Engineer: The target is a transcriptional regulator, or possibly one domain of it: MIGNQNNPLNAAFHRRAVEQQFHALKVACDEMKAMLDLPSWDPQLEDYYDGLLVKRDDIINRLRLAGMFL

The starting minibinder is: SAEELFEILEELLNEYKEIMREAKDPLDEKTRKEFSRIVLDFIDVFIEVFEKYGGDPEAQERLKKRGKRALRQLRKYKRKLEKAKKKKKKKR

Computed backbone of the complex, before any changes:
């Protein structure tokens, strides 16, 4: 165990954290898709959509940094 | 191969951002929504591949082809924007 930090518990925690980020990404993108189907947006909805754009990009950046493809 | 998929996703987001920045005034709502949907549709399949299929190699390859197709669509439009700017730039 000395010098080895790749125990099963750390791996399981990392996987669950990545899965939570994918879930959050899907929720944000589903909201954006639903908003694209609305006939018009008032300024409040436009601000909300802009917030979803930022949230989406933040989640994708977190997934990239987490080394999902290690 | 997951690295390749993240590279494609990053390229897609970058191309989208450049189109929105360059077309800030004349970009109509329909065009903005069309490109937003192209990006969102790719992300939806991206999530499905990694969440439900565990990154299966065949699913990853199909996603890569889909991403390259989406990139072609955005890059084709970007070239149209650059042609419009070149035409306007030569006007006196």

Analyst: All structures and binding outcomes here are computed, not measured, and may be mistaken.

Engineer: The first variant makes Leu40His and Glu51Lys in the binder's second helix. Leu40 rests against the target's Cys29, Met32 and Lys33, while Glu51 grazes its Phe22 and His23. How does it fare?

Analyst: It ranks far lower than the start, with no reliable placement on the target. Polar histidine may suit that greasy patch poorly, though either change could be responsible.

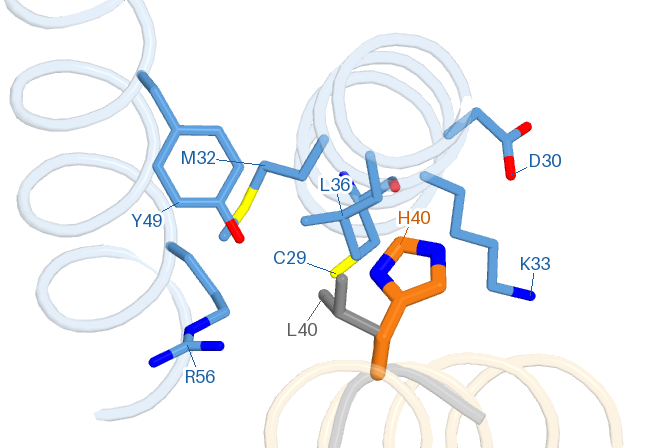
Leu40His overlaid on the earlier pose near target Cys29, Met32 and Lys33, with the old side chain gray, the new one orange and target residues blue. In every panel, a dashed line is a polar contact in that particular model; the text goes by what most predictions agree on, which may be fewer bonds.

Engineer: What about Glu51Arg with Lys78Tyr? Lys78, in the binder's third helix, has no lasting target contact.

Analyst: This ranks higher and becomes the running best, so both changes carry forward. Arg51 forms a salt bridge with target Glu19 and lies against Phe22, while Tyr78 stays off the interface. Replacing a negative charge with a positive one near Glu19 plausibly helps, but the changes aren't separated.

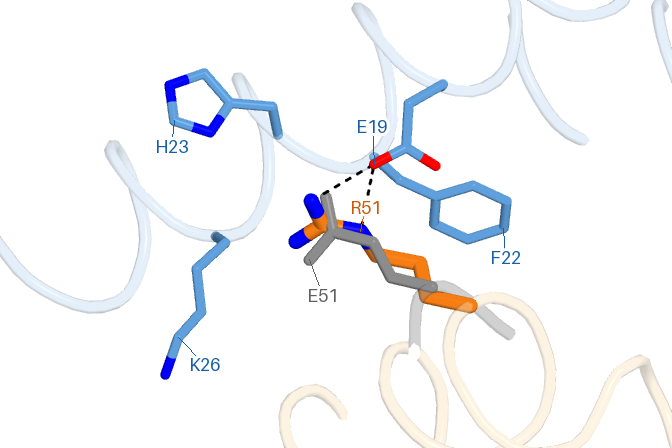
Glu51Arg beside target Glu19, Phe22 and His23.

Engineer: Next are Glu3Trp and Leu40Ile. Glu3, in the first helix, only brushes target Arg64, and Leu40 covers the patch around target Met32.

Analyst: The variant falls far below the running best and finds no dependable pose. Isoleucine is still hydrophobic but branches nearer the backbone, so shape may matter here. The bulky tryptophan could also be the cause.

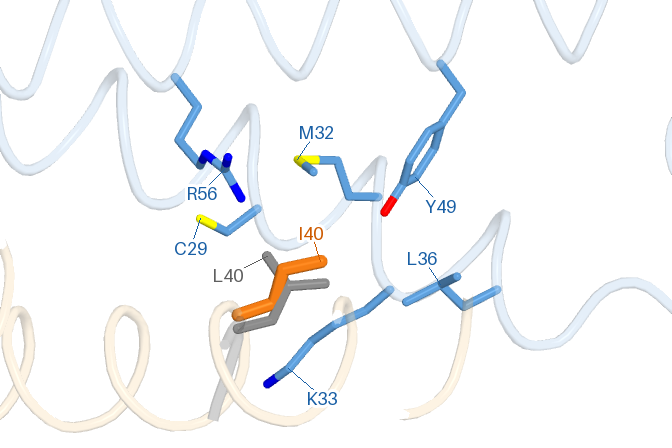
Leu40Ile near target Cys29, Met32 and Lys33.

Engineer: And Leu9Pro with Glu10Asp? In the first helix, Leu9 touches target Ile60 and Glu10 pairs with target Arg64.

Analyst: Far lower, and the binder's position is uncertain. Proline lacks the backbone hydrogen a helix needs and may distort this one, while aspartate shortens the acid's reach.

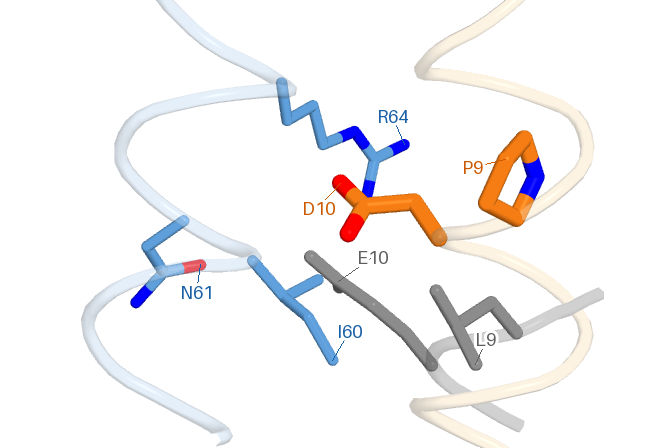
Leu9Pro and Glu10Asp overlaid on the earlier pose near target Ile60 and Arg64.

Engineer: Consider Phe6Tyr and Arg51Tyr. Phe6 nestles against the target's Ile60, Leu63 and Arg64, and Arg51 meets its Glu19 and Phe22.

Analyst: That pair ranks much lower. Tyr6 hydrogen-bonds to the Leu63 backbone and still touches Leu63 and Arg64, but leaves Ile60. Tyr51 keeps Phe22 without the salt bridge. The new hydrogen bond apparently cannot make up for those losses.

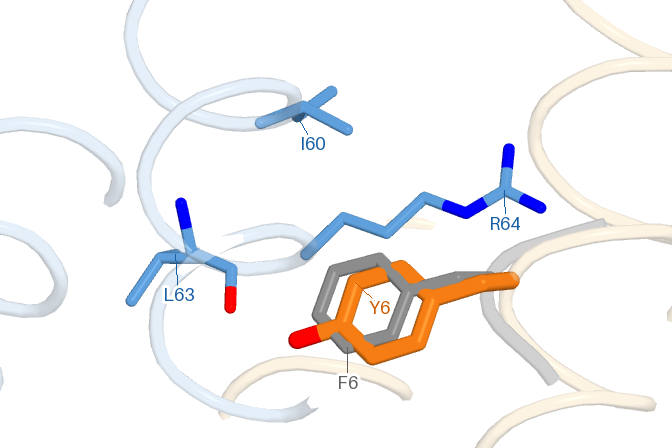
Phe6Tyr beside target Ile60, Leu63 and Arg64.

Engineer: What if Phe6Leu accompanies Glu10Asp? Both original residues meet target Arg64, with Phe6 also reaching Ile60 and Leu63.

Analyst: The ranking drops a long way. Asp10 keeps the salt bridge, and binder Ser36 gains a hydrogen bond to target Tyr49, but Leu6 trades its former partners for target Phe69. Losing the ring's fit is a likely cause, though aspartate may contribute.

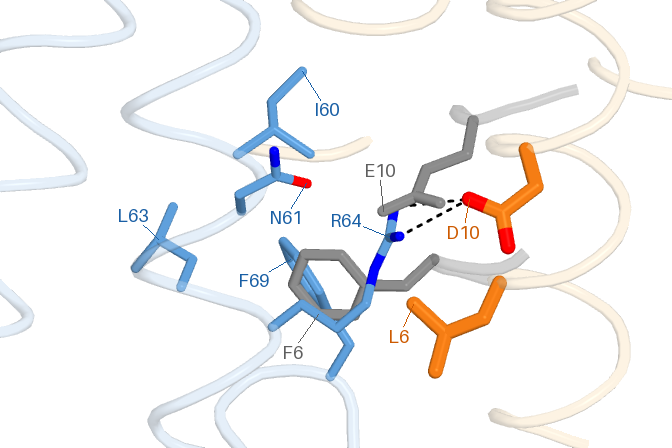
Phe6Leu and Glu10Asp near target Ile60, Leu63, Arg64 and Phe69.

Engineer: Now Phe6His with Ile43Trp. Phe6 occupies the patch by target Leu63, and Ile43, in the second helix, contacts the target's Leu25, Cys29 and Arg56.

Analyst: It ranks far lower, without a trustworthy docked arrangement. Histidine makes one hydrophobic contact more polar, and tryptophan may overcrowd the other.

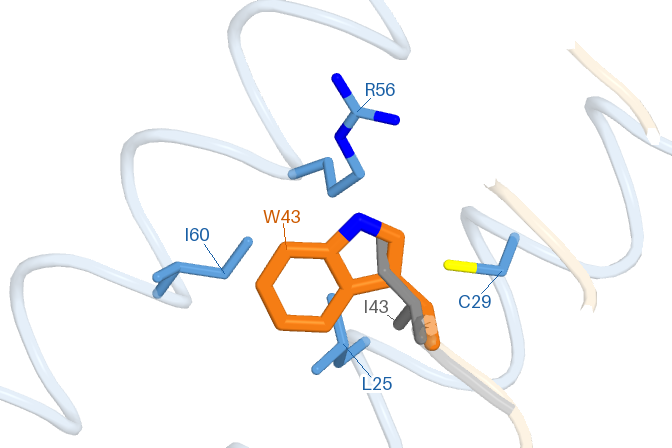
Ile43Trp near target Leu25, Cys29, Arg56 and Ile60.

Engineer: How about Glu3Ile and Ile47Ala? Glu3 skims target Arg64, whereas Ile47 sits against the target's Phe22, Leu25 and Lys26.

Analyst: This lands far lower, and no convincing pose emerges. Alanine probably leaves a gap where isoleucine covers hydrophobic surface, although the loss of Glu3's charge may matter too.

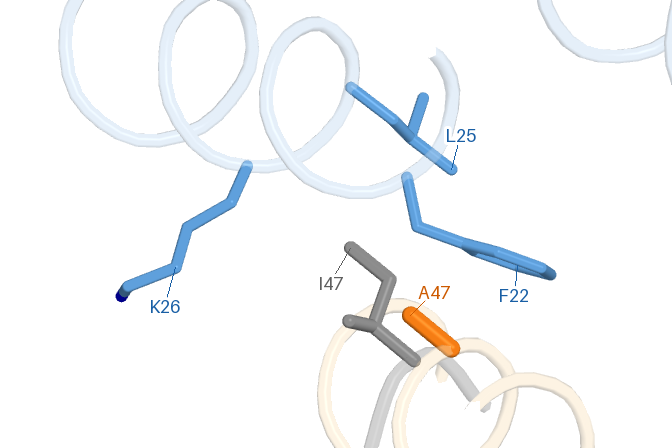
Ile47Ala near target Phe22, Leu25 and Lys26.

Engineer: Take Lys33Arg alone. The binder's Lys33 leans on target Leu36 and hydrogen-bonds to the backbone of Leu38, in a target loop.

Analyst: It ranks about level, so the running best stands. Arginine keeps the same contacts, presumably because it is also long, positive and able to donate hydrogen bonds.

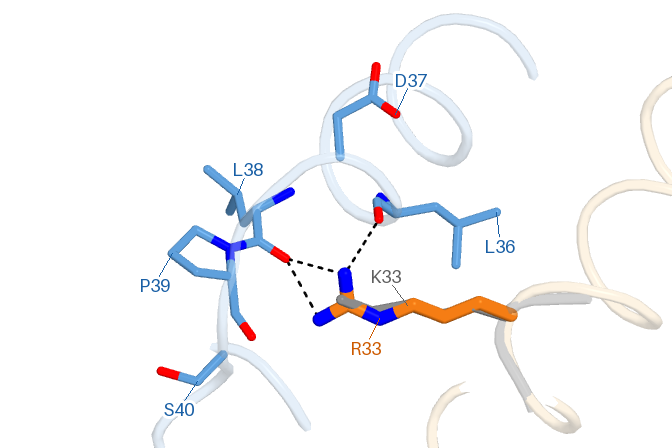
Lys33Arg beside target Leu36 and Leu38.

Engineer: What does Arg51His do on its own? Arg51 pairs with target Glu19 and lies along Phe22.

Analyst: It ranks lower. Histidine still touches Phe22 but, being shorter and mostly uncharged, loses the salt bridge. That suggests the pairing with Glu19 is useful.

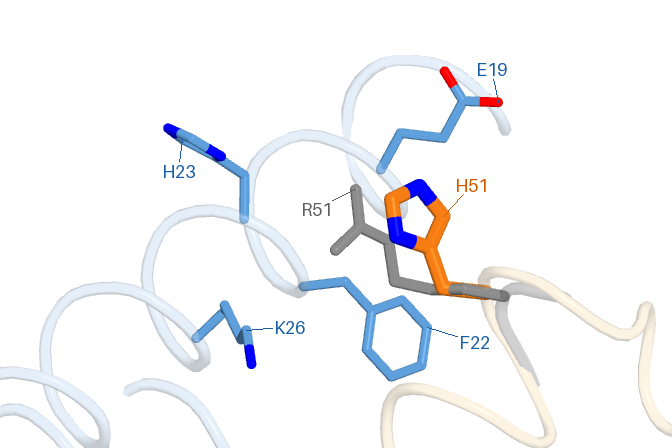
Arg51His near target Glu19 and Phe22.

Engineer: And Phe46Tyr? This second-helix phenylalanine touches target Phe22.

Analyst: The variant sits lower than the running best. Tyr46 holds no consistent target contact, perhaps because its added hydroxyl needs room or a polar partner that this spot lacks.

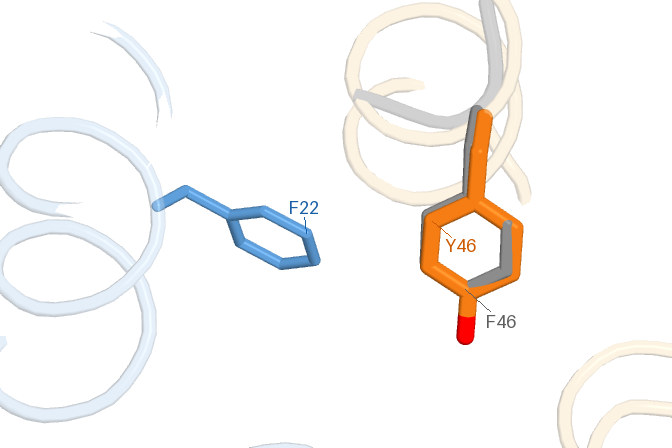
Phe46Tyr near target Phe22.

Engineer: Next come Arg37Glu and Asp44Ser. Binder Arg37 forms a salt bridge with target Asp37. Binder Asp44 forms one with target Lys33, though it is also near the like-charged Asp30.

Analyst: Together they rank far lower, with no well-defined complex. Glutamate would face another acid, and serine cannot form a salt bridge, which may outweigh any relief near Asp30.

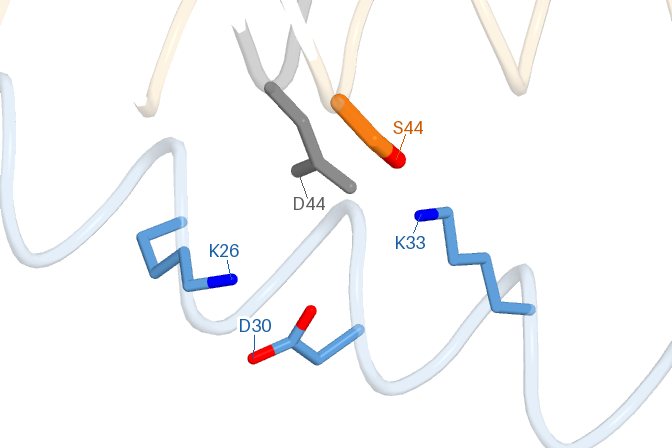
Asp44Ser overlaid on the earlier pose near target Lys26, Asp30 and Lys33.

Engineer: What about Phe6Glu with Lys33Met? Phe6 covers target Ile60, Leu63 and Arg64, while binder Lys33 meets target Leu36 and the Leu38 backbone.

Analyst: Much lower. Glu6 pairs with Arg64 and touches target Phe69 but abandons Ile60 and Leu63. Met33 touches Leu36 and target Trp41, without the backbone hydrogen bond. Binder Ala2 and Glu3 also reach target Leu70, and Phe46 reaches Phe69, yet these additions seem poor substitutes for what is lost.

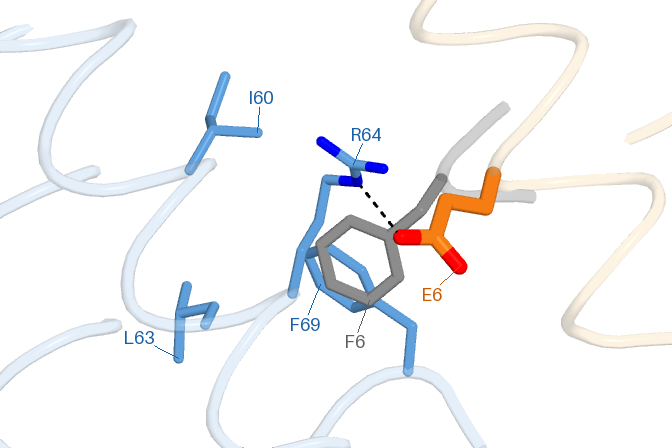
Phe6Glu near target Ile60, Leu63, Arg64 and Phe69.

Engineer: Then there is Glu29Gln, in the binder's second helix. Glu29 has no persistent partner on the target.

Analyst: This ranks higher and carries forward as the running best. Gln29 settles against the target's loop residues Ser40 and Trp41, hydrogen-bonding to the Trp41 backbone and to Glu46. Binder Ser36 also gains a hydrogen bond to target Tyr49. The neutral amide can donate hydrogen bonds, whereas glutamate is probably repelled by Glu46.

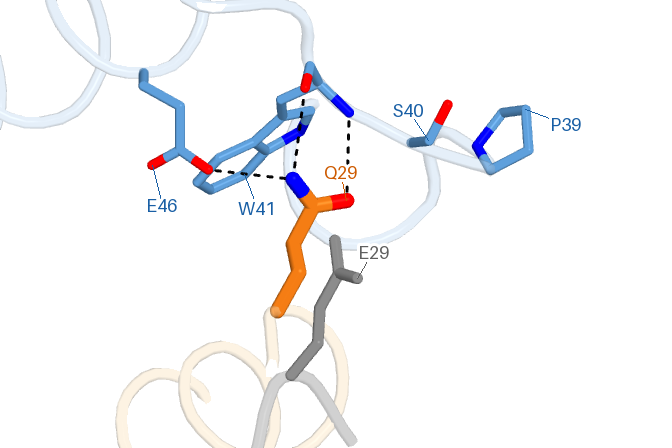
Glu29Gln beside target Ser40, Trp41 and Glu46.

Engineer: How does Lys33Arg fare with Gln29 present? Binder Lys33 now touches target Trp41 as well as Leu36 and the Leu38 backbone.

Analyst: Here it ranks far lower. Arg33 touches Leu36 and hydrogen-bonds to the Leu36 and Leu38 backbones, but both it and Gln29 lose Trp41. The larger arginine tip seems to disturb the loop contacts Gln29 brings, which would explain why it is tolerated alongside Glu29.

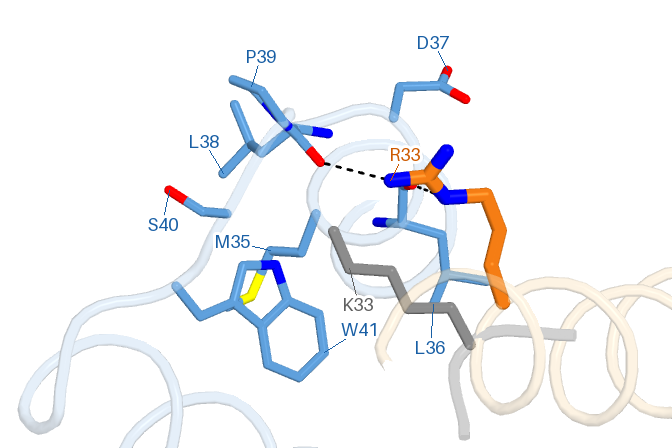
Lys33Arg near target Leu36, Leu38 and Trp41.

Engineer: And Ile43Leu? Ile43 fits among the target's Leu25, Cys29 and Arg56.

Analyst: The ranking is essentially unchanged, and Ile43 stays. Leucine keeps Cys29 and Arg56 and exchanges Leu25 for target Ile60, apparently an even hydrophobic trade.

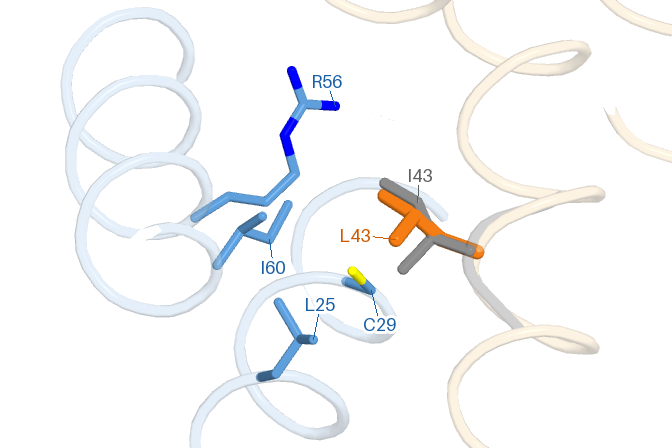
Ile43Leu among target Leu25, Cys29, Arg56 and Ile60.

Engineer: What of Lys33Met with Phe50Trp? Binder Lys33 meets target Leu36, Leu38 and Trp41, and Phe50, in the second helix, touches target Phe22.

Analyst: That variant ranks far lower. Met33 retains only Leu36, and Gln29 loses its hydrogen bond to target Glu46, while Trp50 still touches Phe22. A weakened loop network is a reasonable explanation, but the larger ring could share the blame.

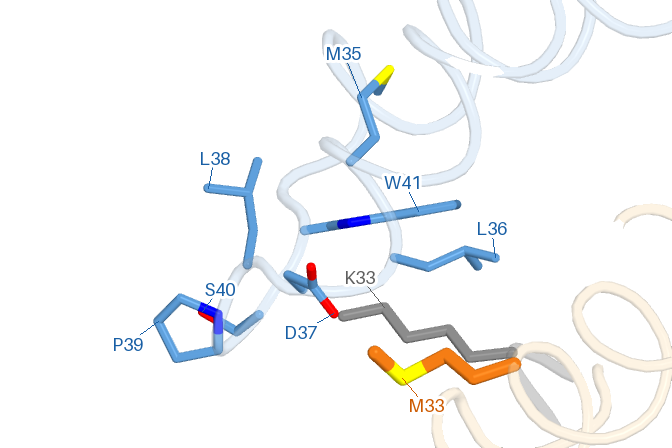
Lys33Met near target Leu36, Leu38 and Trp41.

Engineer: Which design is best overall?

Analyst: The one carrying Glu29Gln, Glu51Arg and Lys78Tyr, which ranks higher than the start and has a confidently predicted interface: SAEELFEILEELLNEYKEIMREAKDPLDQKTRKEFSRIVLDFIDVFIEVFRKYGGDPEAQERLKKRGKRALRQLRKYYRKLEKAKKKKKKKR

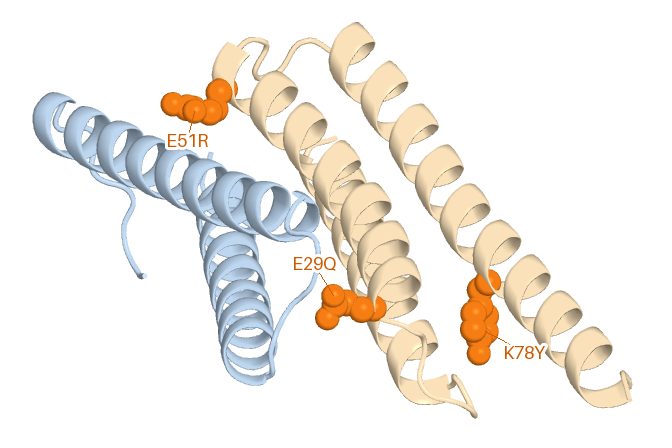
The final complex, with the target pale blue, the binder pale orange and the changed side chains as orange spheres.

Engineer: So what does this target want from a binder?

Analyst: The predictions favor hydrophobic side chains along two binder helices. In the first, Phe6 meets the target's Leu63 and Arg64, and Leu9 and Leu13 cover its Ile60. In the second, Leu40, isoleucine or leucine at 43, Ile47 and Phe50 cover the target's stretch from Phe22 to Leu36. Binder position 46 does better with phenylalanine than tyrosine.

Around these, they favor complementary charges: binder Arg51 for target Glu19, Arg37 for target Asp37, Lys17 for target Asp57, and Asp41 and Asp44 for target Lys33. By the target's Trp41 loop, they prefer a neutral hydrogen-bond donor, Gln29, with lysine at binder position 33.

They argue against an acid facing target Glu46, arginine at binder position 33 alongside Gln29, and losing the salt bridge to Glu19. Proline in the first helix, replacing Phe6 or Leu40, and large size changes at 43 or 47 also look risky, though that evidence comes only from paired changes.